A nanobody against the antitoxin YwqK

The starting design was a nanobody modelled with all three CDRs and part of its framework against YwqK, the antitoxin of the YwqJK toxin-antitoxin module from Nocardiopsis. All structures and binding effects described here were computed, and none was measured.

Target sequence: MNEEGLDYNYDENLTLYKGSPFTGQAVERNSKGNIVELATYKKGIEHGLQKSWHPEGDIKSEGFTNSGIACGVWKSWFPNGQISEETEFDASGNRIYLRQWNISGEITREEYFHERLAPPITPEEQ

Starting nanobody: QVQLVETGGGLVQPGGSLRLSCAASGFNFRPYHMGWARQVPGKGLEWVSYINAGGRRRYQDSVKGRFTISRDNAKSTVYLQMNSLKPEDTAVYYCATGSGSGNRPVYFDSWGQGTQVTVSS

This is the structural model for those sequences.
């Protein structure tokens, strides 16, 4: 289904199709007609496989959401097919592990994340 | 390297509207929460709104019903539509990204440089 037929209900935080919570897959296309986004919905919330593509059709990003929350391993790629990022999320959407590469395939960042307290947004104010 | 670049700030009269944009690059945008915070001169930084990877939105009480956050995953961009603006909305607005629990406030660990919004007659 094309994403243009979907509406967002601000009061319920739900994606609708013809007034009802959407279940299924929706695609977005660029001006050339190439698919650039695939989103999977369950009852108006992104749930399941999520994918995006670079404008010319190479895979850009792939992963899963559980009721709107990123979960499991997410991967992204540069247009040349080189992996750019691999990030693992726990069941609550917290990052466990991150690895990033540059376009030449060299690792530029690798990090393991420790426990996180679940505070509100609290940037350092010093 | 994570980069967040805000645009769309400016001077507006009370009751007016502005739309802020935040272009993201240097990371896989899709799985992360995105959000907006603001800093009023002489006061601390306060959160305004955030949107999770699946599009669920949250708002601070003082902006609820007037501000709308959205994201365009294909463009790696997050927006803040600000309607019915008041003088107390005057601040530098920062875009931010992070991860965390889906239905609870999230932790933000990367920030943009900010864009000024001024609401004055």
């Amino acid at each position: 289904m094309n994403e243009e037929g979907l509406d967002y209900n601000y009061d319920e935080n739900l994606t609708l199709y013809k007034g009802s919570p959407f279940t299924g897959q929706a695609v977005e296309r660029n001006s050339k007609g190439n698919i650039v986004e695939l989103a999977t919905y369950k009852k108006g919330i992104e749930h399941g496989l999520q994918k995006s593509w670079h404008p010319e059709g190479d895979i850009k990003s792939e992963g899963f959401t559980n009721s709107g929350i990123a979960c499991g391993v997410w991967k992204s790629w540069f247009p040349n097919g080189q992996i750019s990022e691999e990030t693992e999320f726990d069941a609550s959407g917290n990052r466990i592990y991150l690895r990033q590469w540059n376009i030449s395939g060299e690792i530029t960042r690798e990090e393991y994340f420790h426990e996180r307290l679940a505070p509100p947004i609290t940037p350092e104010e010093q | 390297q994570v980069q967040l670049v805000e645009t769309g700030g400016g001077l507006v009269q009370p009751g007016g509207s502005l739309r802020l944009s935040c272009a993201a690059s240097g990371f896989n945008f899709r799985p992360y929460h995105m959000g907006w915070a603001r800093q009023v001169p002489g006061k601390g930084l306060e959160w305004v709104s955030y949107i999770n990877a699946g599009g669920r939105r949250r708002y601070q009480d003082s902006v609820k019903g007037r501000f709308t956050i959205s994201r365009d995953n294909a463009k790696s961009t997050v927006y803040l539509q600000m309607n019915s603006l008041k003088p107390e909305d005057t601040a530098v607005y920062y875009c931010a990204t992070g991860s965390g629990s889906g239905n609870r406030p999230v932790y933000f660990d990367s920030w943009g440089q900010g864009t000024q919004v001024t609401v004055s007659s």

Residues are numbered sequentially along each chain, without an antibody scheme. In CDR1, R30 formed salt bridges with target E37 and E46, while N28, P31 and Y32 covered a strand surface that included target W74, E85 and F89. CDR2 hydrogen-bonded to the backbone of target G68 and lay along target Y8, Y10 and N13. CDR3 made backbone hydrogen bonds with target S92 and G93, and its D109 paired with target R95 and R116. Framework residues L45, W47 and W111 met the target's proline-rich tail. Each round applied replacements to the current lead, initially this design, and was judged against it.

Round 1. R30Q in CDR1 and G55F in CDR2 were together predicted to be deleterious. Glutamine stayed against target W74 and found hydrogen bonds to target S52 and S61, but gave up the arginine's salt bridges. F55 rested on target E46 and lacked the glycine's backbone hydrogen bond to target Y8. Leaving the acidic patch without a positive partner was a plausible cost, and the starting design remained the lead.

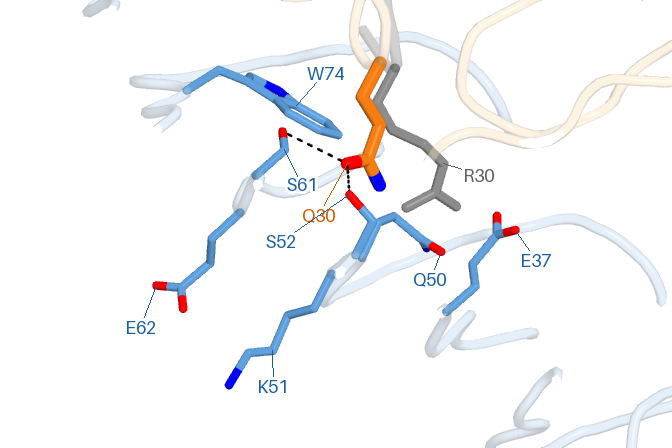
R30Q near target E37, Q50, S52, S61 and W74, with the old side chain in gray, the new one in orange and target residues in blue. The close-ups each come from a single predicted structure, whose polar contacts are dashed; the discussion ignores those that don't recur across predictions.

Round 2. The CDR2 replacements R56N and R57H were predicted to be neutral. Both kept the arginines' packing and added hydrogen bonds, N56 to target N13 and H57 to target Y8 and N13. Such bonds may only have repaid the cost of taking polar groups out of water. Neither replacement was kept.

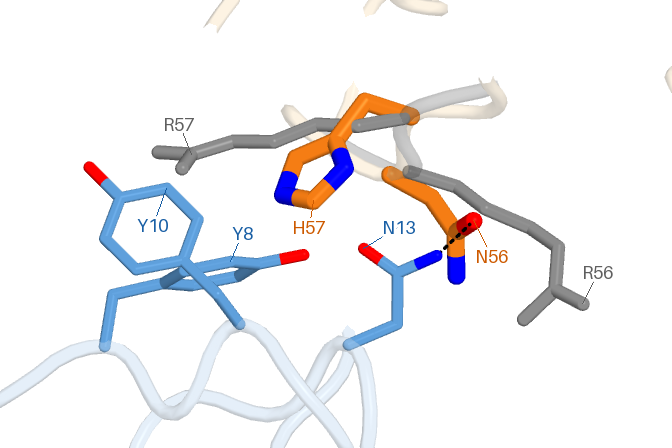
R56N and R57H beside target Y8, Y10 and N13.

Round 3. With G54A in CDR2 and S101N in CDR3, computed binding went down sharply. G54 had made a backbone hydrogen bond with target G68, and S101 one with target S92. The variant could not be placed reliably and was dropped. A methyl group might have disturbed the close backbone approach at position 54, but either change could have been responsible.

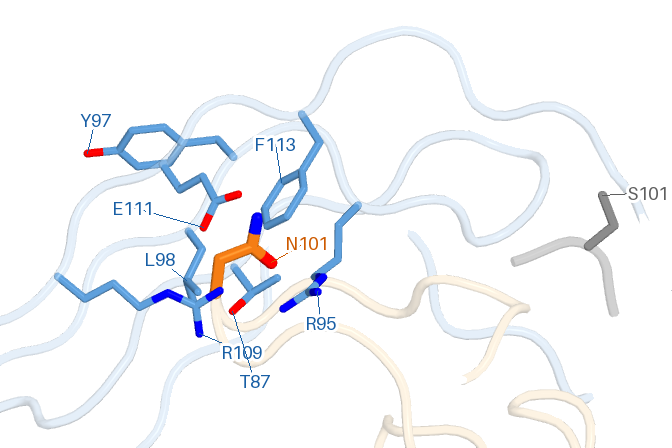
S101N laid onto the earlier design's pose, with target T87, R95, Y97 and L98.

Round 4. R57G in CDR2 with G100A in CDR3 scored level with the current lead. Losing the arginine removed packing on target Y8 and Y10 and left only a graze of target N13, while A100 lacked the earlier backbone bond to target G93. The nanobody also adopted a different pose, so the tie did not show that those contacts were dispensable in the original one. The lead was unchanged.

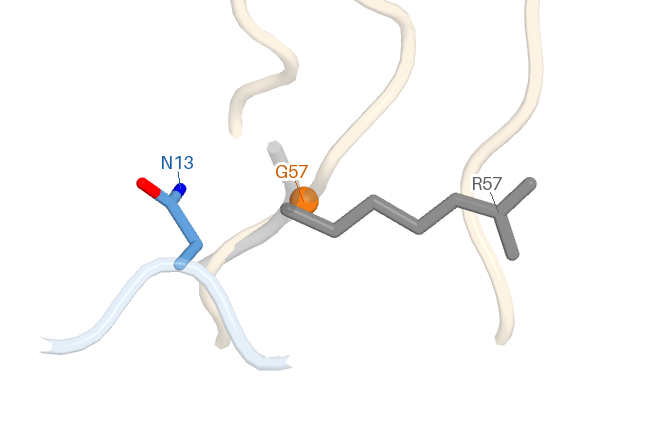
R57G near target N13, with the old binder laid onto the new pose.

Round 5. Y32E in CDR1 and G102W in CDR3 were predicted to be strongly deleterious. Y32 had hydrogen-bonded to target E85 and leaned on target F89 and R95, whereas G102 had only brushed target I69 and S92. No dependable pose emerged, and the pair was discarded. Repulsion from target E85 and crowding by the tryptophan were both possible causes.

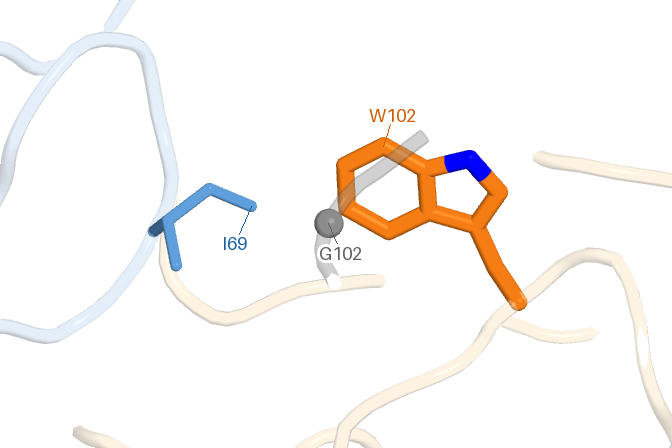
G102W laid onto the earlier design's pose, next to target I69.

Round 6. The variant with N28T in CDR1 and V106L in CDR3 scored below the current lead. N28 had hydrogen-bonded to target S61 and sat against target S76 and E85, while V106 had lightly touched the target's tail. The new arrangement was too uncertain for contacts to explain the loss, and neither change was retained.

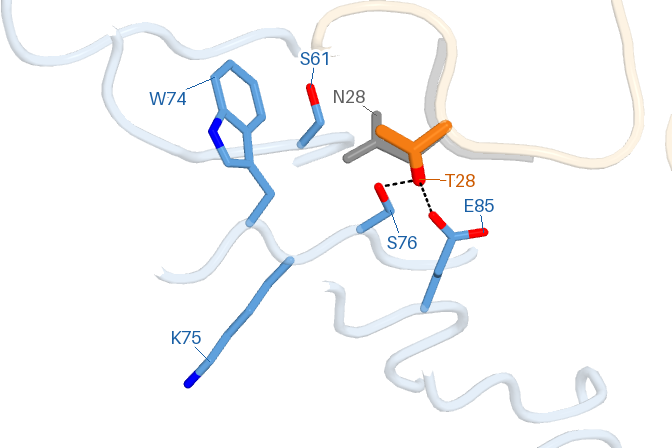
N28T among target S61, W74, S76 and E85.

Round 7. G55R and R56Y, both in CDR2, were predicted to be beneficial. R55 preserved the backbone hydrogen bond to target Y8 and added a salt bridge to target E46 and a hydrogen bond to target Y41. Y56 lay against target N13, as the arginine had. The contacts suggested that another positive charge at the acidic patch helped, though the replacements were not tested separately. This variant became the current lead.

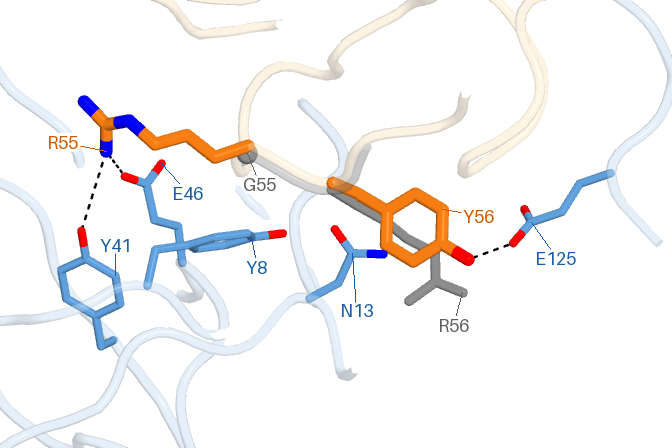
G55R and R56Y with target Y8, N13, Y41 and E46.

Round 8. N28T in CDR1 and R58K in CDR2 left computed binding about the same. Threonine exchanged the hydrogen bond to target S61 for bonds to target S76 and E85, while binder Y32 lost its own bond to that glutamate. K58 did not maintain the arginine's salt bridge with target E125. Gains and losses may have cancelled, and the pair was not carried forward.

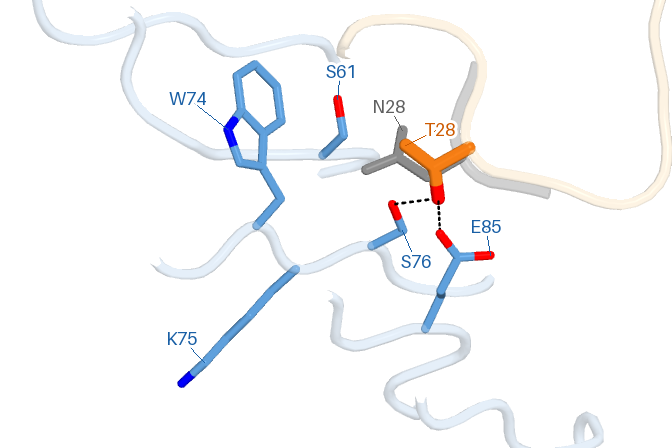
N28T beside target S61, S76 and E85.

Round 9. After R30W in CDR1 and Y56H in CDR2, computed binding went down. Tryptophan spread over target E37, Q50, K51, S52 and W74, but lost the salt bridges and the hydrogen bond to target Q50. H56 added a hydrogen bond to target N13, and binder P105 came away from target T122. Broader packing seemed a poor substitute for charge at position 30. The round 7 design remained the lead.

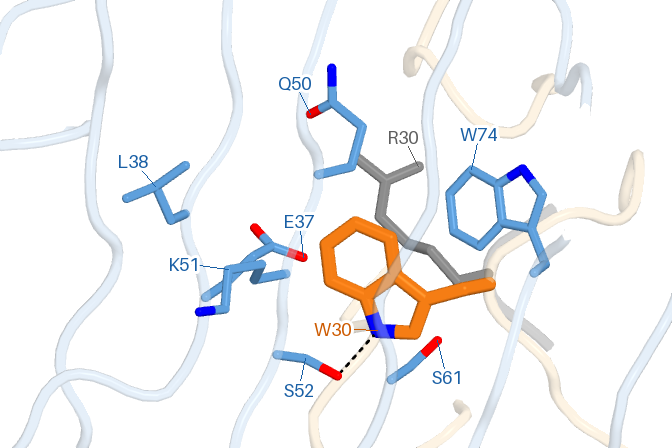
R30W with target E37, Q50, K51, S52 and W74.

Round 10. N28L in CDR1 combined with F108L in CDR3 was predicted to be neutral. L28 traded the hydrogen bond to target S61 for packing on target W74 and K75, and L108 reached target R95 where phenylalanine had skimmed the tail. Binder Y32 lost its bond to target E85, and binder R55 and R57 lost contacts with target Y8. Position 28 appeared to tolerate a nonpolar side chain, but the pair was not adopted.

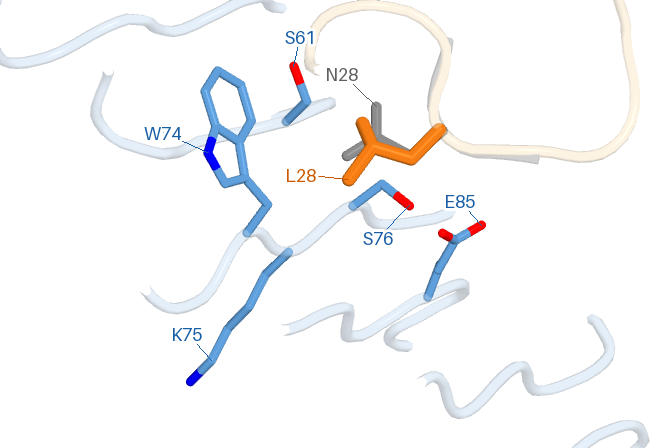
N28L among target S61, W74, K75, S76 and E85.

Round 11. R30W in CDR1 with R57K in CDR2 scored far below the current lead. The changes removed one arginine from target E37 and E46 and another from target Y8 and Y10, and no trustworthy pose was found. The drop exceeded that of round 9, perhaps because lysine lacks arginine's flat surface for lying on aromatic rings, although position 56 also differed. The lead stood.

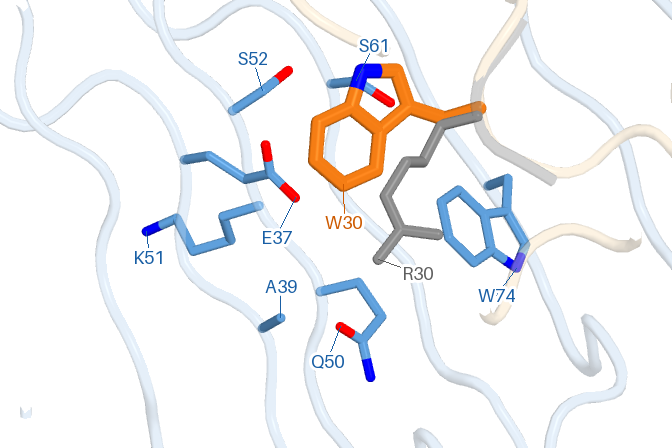
R30W near target E37, A39, Q50 and W74.

Round 12. N28T in CDR1 and R57F in CDR2 sent computed binding steeply down. The original residues had contacted target S61, S76 and E85, and target Y8, Y10 and N13, respectively, but their successors could not be located with confidence. N28T had already appeared in both a neutral and a deleterious pair, so blame could not be assigned to the phenylalanine alone. Both were set aside.

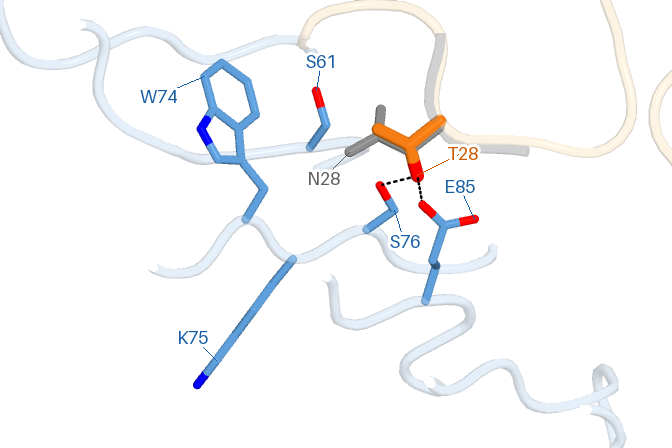
N28T with target S61, W74, K75, S76 and E85.

Round 13. With N28M in CDR1 and N103Y in CDR3, computed binding went up. Methionine gave up the hydrogen bond to target S61 but lay across target S61, W74, K75, S76 and E85, keeping the backbone bond to the last. N103 had lacked a stable partner, whereas Y103 rested on target I69 and hydrogen-bonded to the backbone of target S67. Added burial at either site plausibly outweighed the loss of binder R55's bond to target Y41 and of some packing on the target's tail. This variant became the current lead.

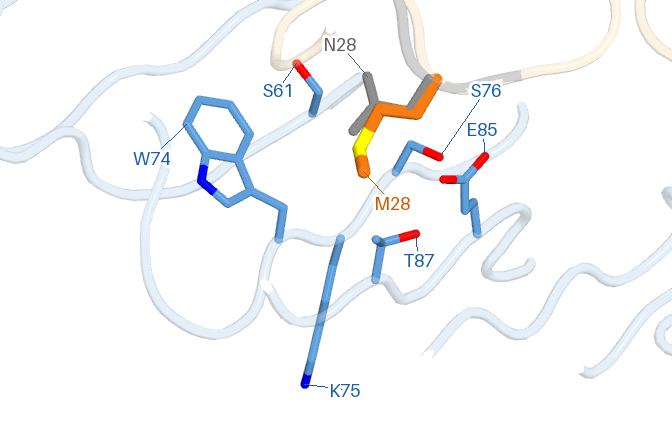
N28M among target S61, W74, K75, S76, E85 and T87.

Round 14. Y32N in CDR1 and G98P in CDR3 were predicted to be deleterious. The short asparagine scarcely reached target F89 and lost the tyrosine's contacts with target E85 and R95. Position 98 had no lasting target contact before or after. The missing ring offered the simplest explanation, though proline could also have strained CDR3. Neither was kept.

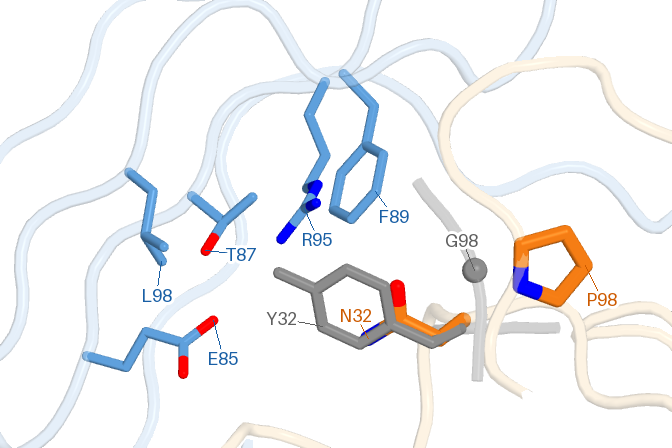
Y32N and G98P with target E85, F89 and R95.

Round 15. M28N in CDR1, paired with G100S in CDR3, scored below the current lead. Asparagine regained its hydrogen bond to target S61 but gave up packing on target W74 and K75. S100 made only glancing contacts, as glycine had, and binder Y103 slipped off target I69. The result was consistent with useful packing at positions 28 and 103, without separating them. The lead was retained.

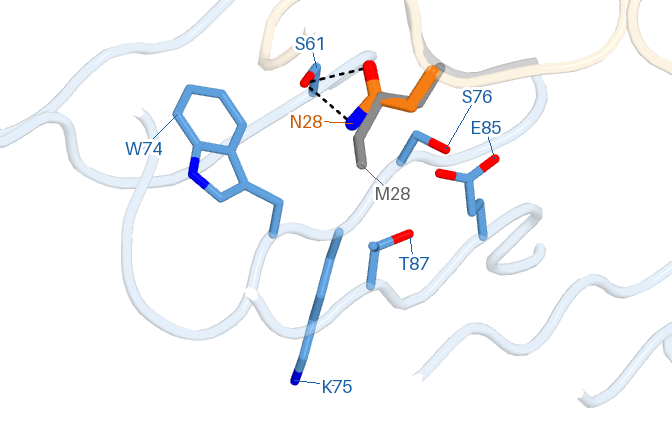
M28N beside target S61, W74, K75, S76 and E85.

Round 16. The CDR3 replacements R104Y and V106I left computed binding essentially unchanged. Where arginine had found no regular partner, Y104 lay along target T122, P123 and E124. I106 went beyond valine's light touch, meeting target T122 and forming a backbone bond with target I121. Binder W47, S99 and W111 also gained contacts. The tail may have been too flexible to reward extra packing, and the pair was not adopted.

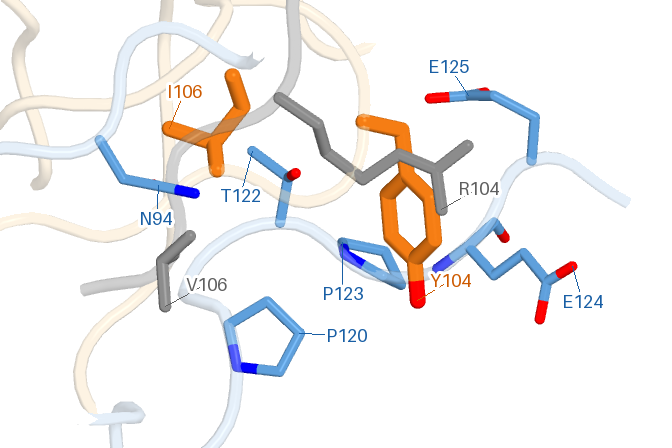
R104Y and V106I with target P120, T122, P123 and E124.

The best design overall came from round 13 and carried N28M, G55R, R56Y and N103Y. Its predicted binding was far above that of the start, with moderate confidence in the modelled interface.

Final nanobody: QVQLVETGGGLVQPGGSLRLSCAASGFMFRPYHMGWARQVPGKGLEWVSYINAGRYRRYQDSVKGRFTISRDNAKSTVYLQMNSLKPEDTAVYYCATGSGSGYRPVYFDSWGQGTQVTVSS

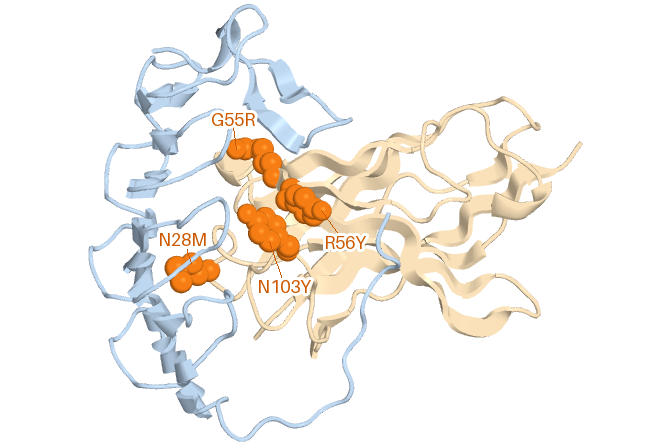
The whole final complex, with the target in pale blue, the binder in pale orange and the N28M, G55R, R56Y and N103Y side chains as orange spheres.

Because replacements came in pairs, preferences at single positions remained inferences. The predictions favored arginines at binder positions 30 and 55, facing target E37 and E46, with R55 also reaching target E3 in the final model. They favored covering the target's W74, E85 and F89 surface with a long, flexible nonpolar side chain at binder position 28, alongside P31 and Y32. Tyrosine at binder position 103 suited the target's S67 to I69 loop, which binder N52 and G54 also held through hydrogen bonds. Binder position 56 accepted several side chains against target N13, and arginine or histidine at 57 maintained packing on target Y8 and Y10.

The predictions argued against removing the charge at binder position 30 or exchanging Y32 for a smaller polar residue. They also suggested caution over enlarging binder G54 or G102, or placing lysine or phenylalanine at 57. Extra hydrogen bonds to target N13 and extra packing on the target's tail brought no computed gain in the pairs tried.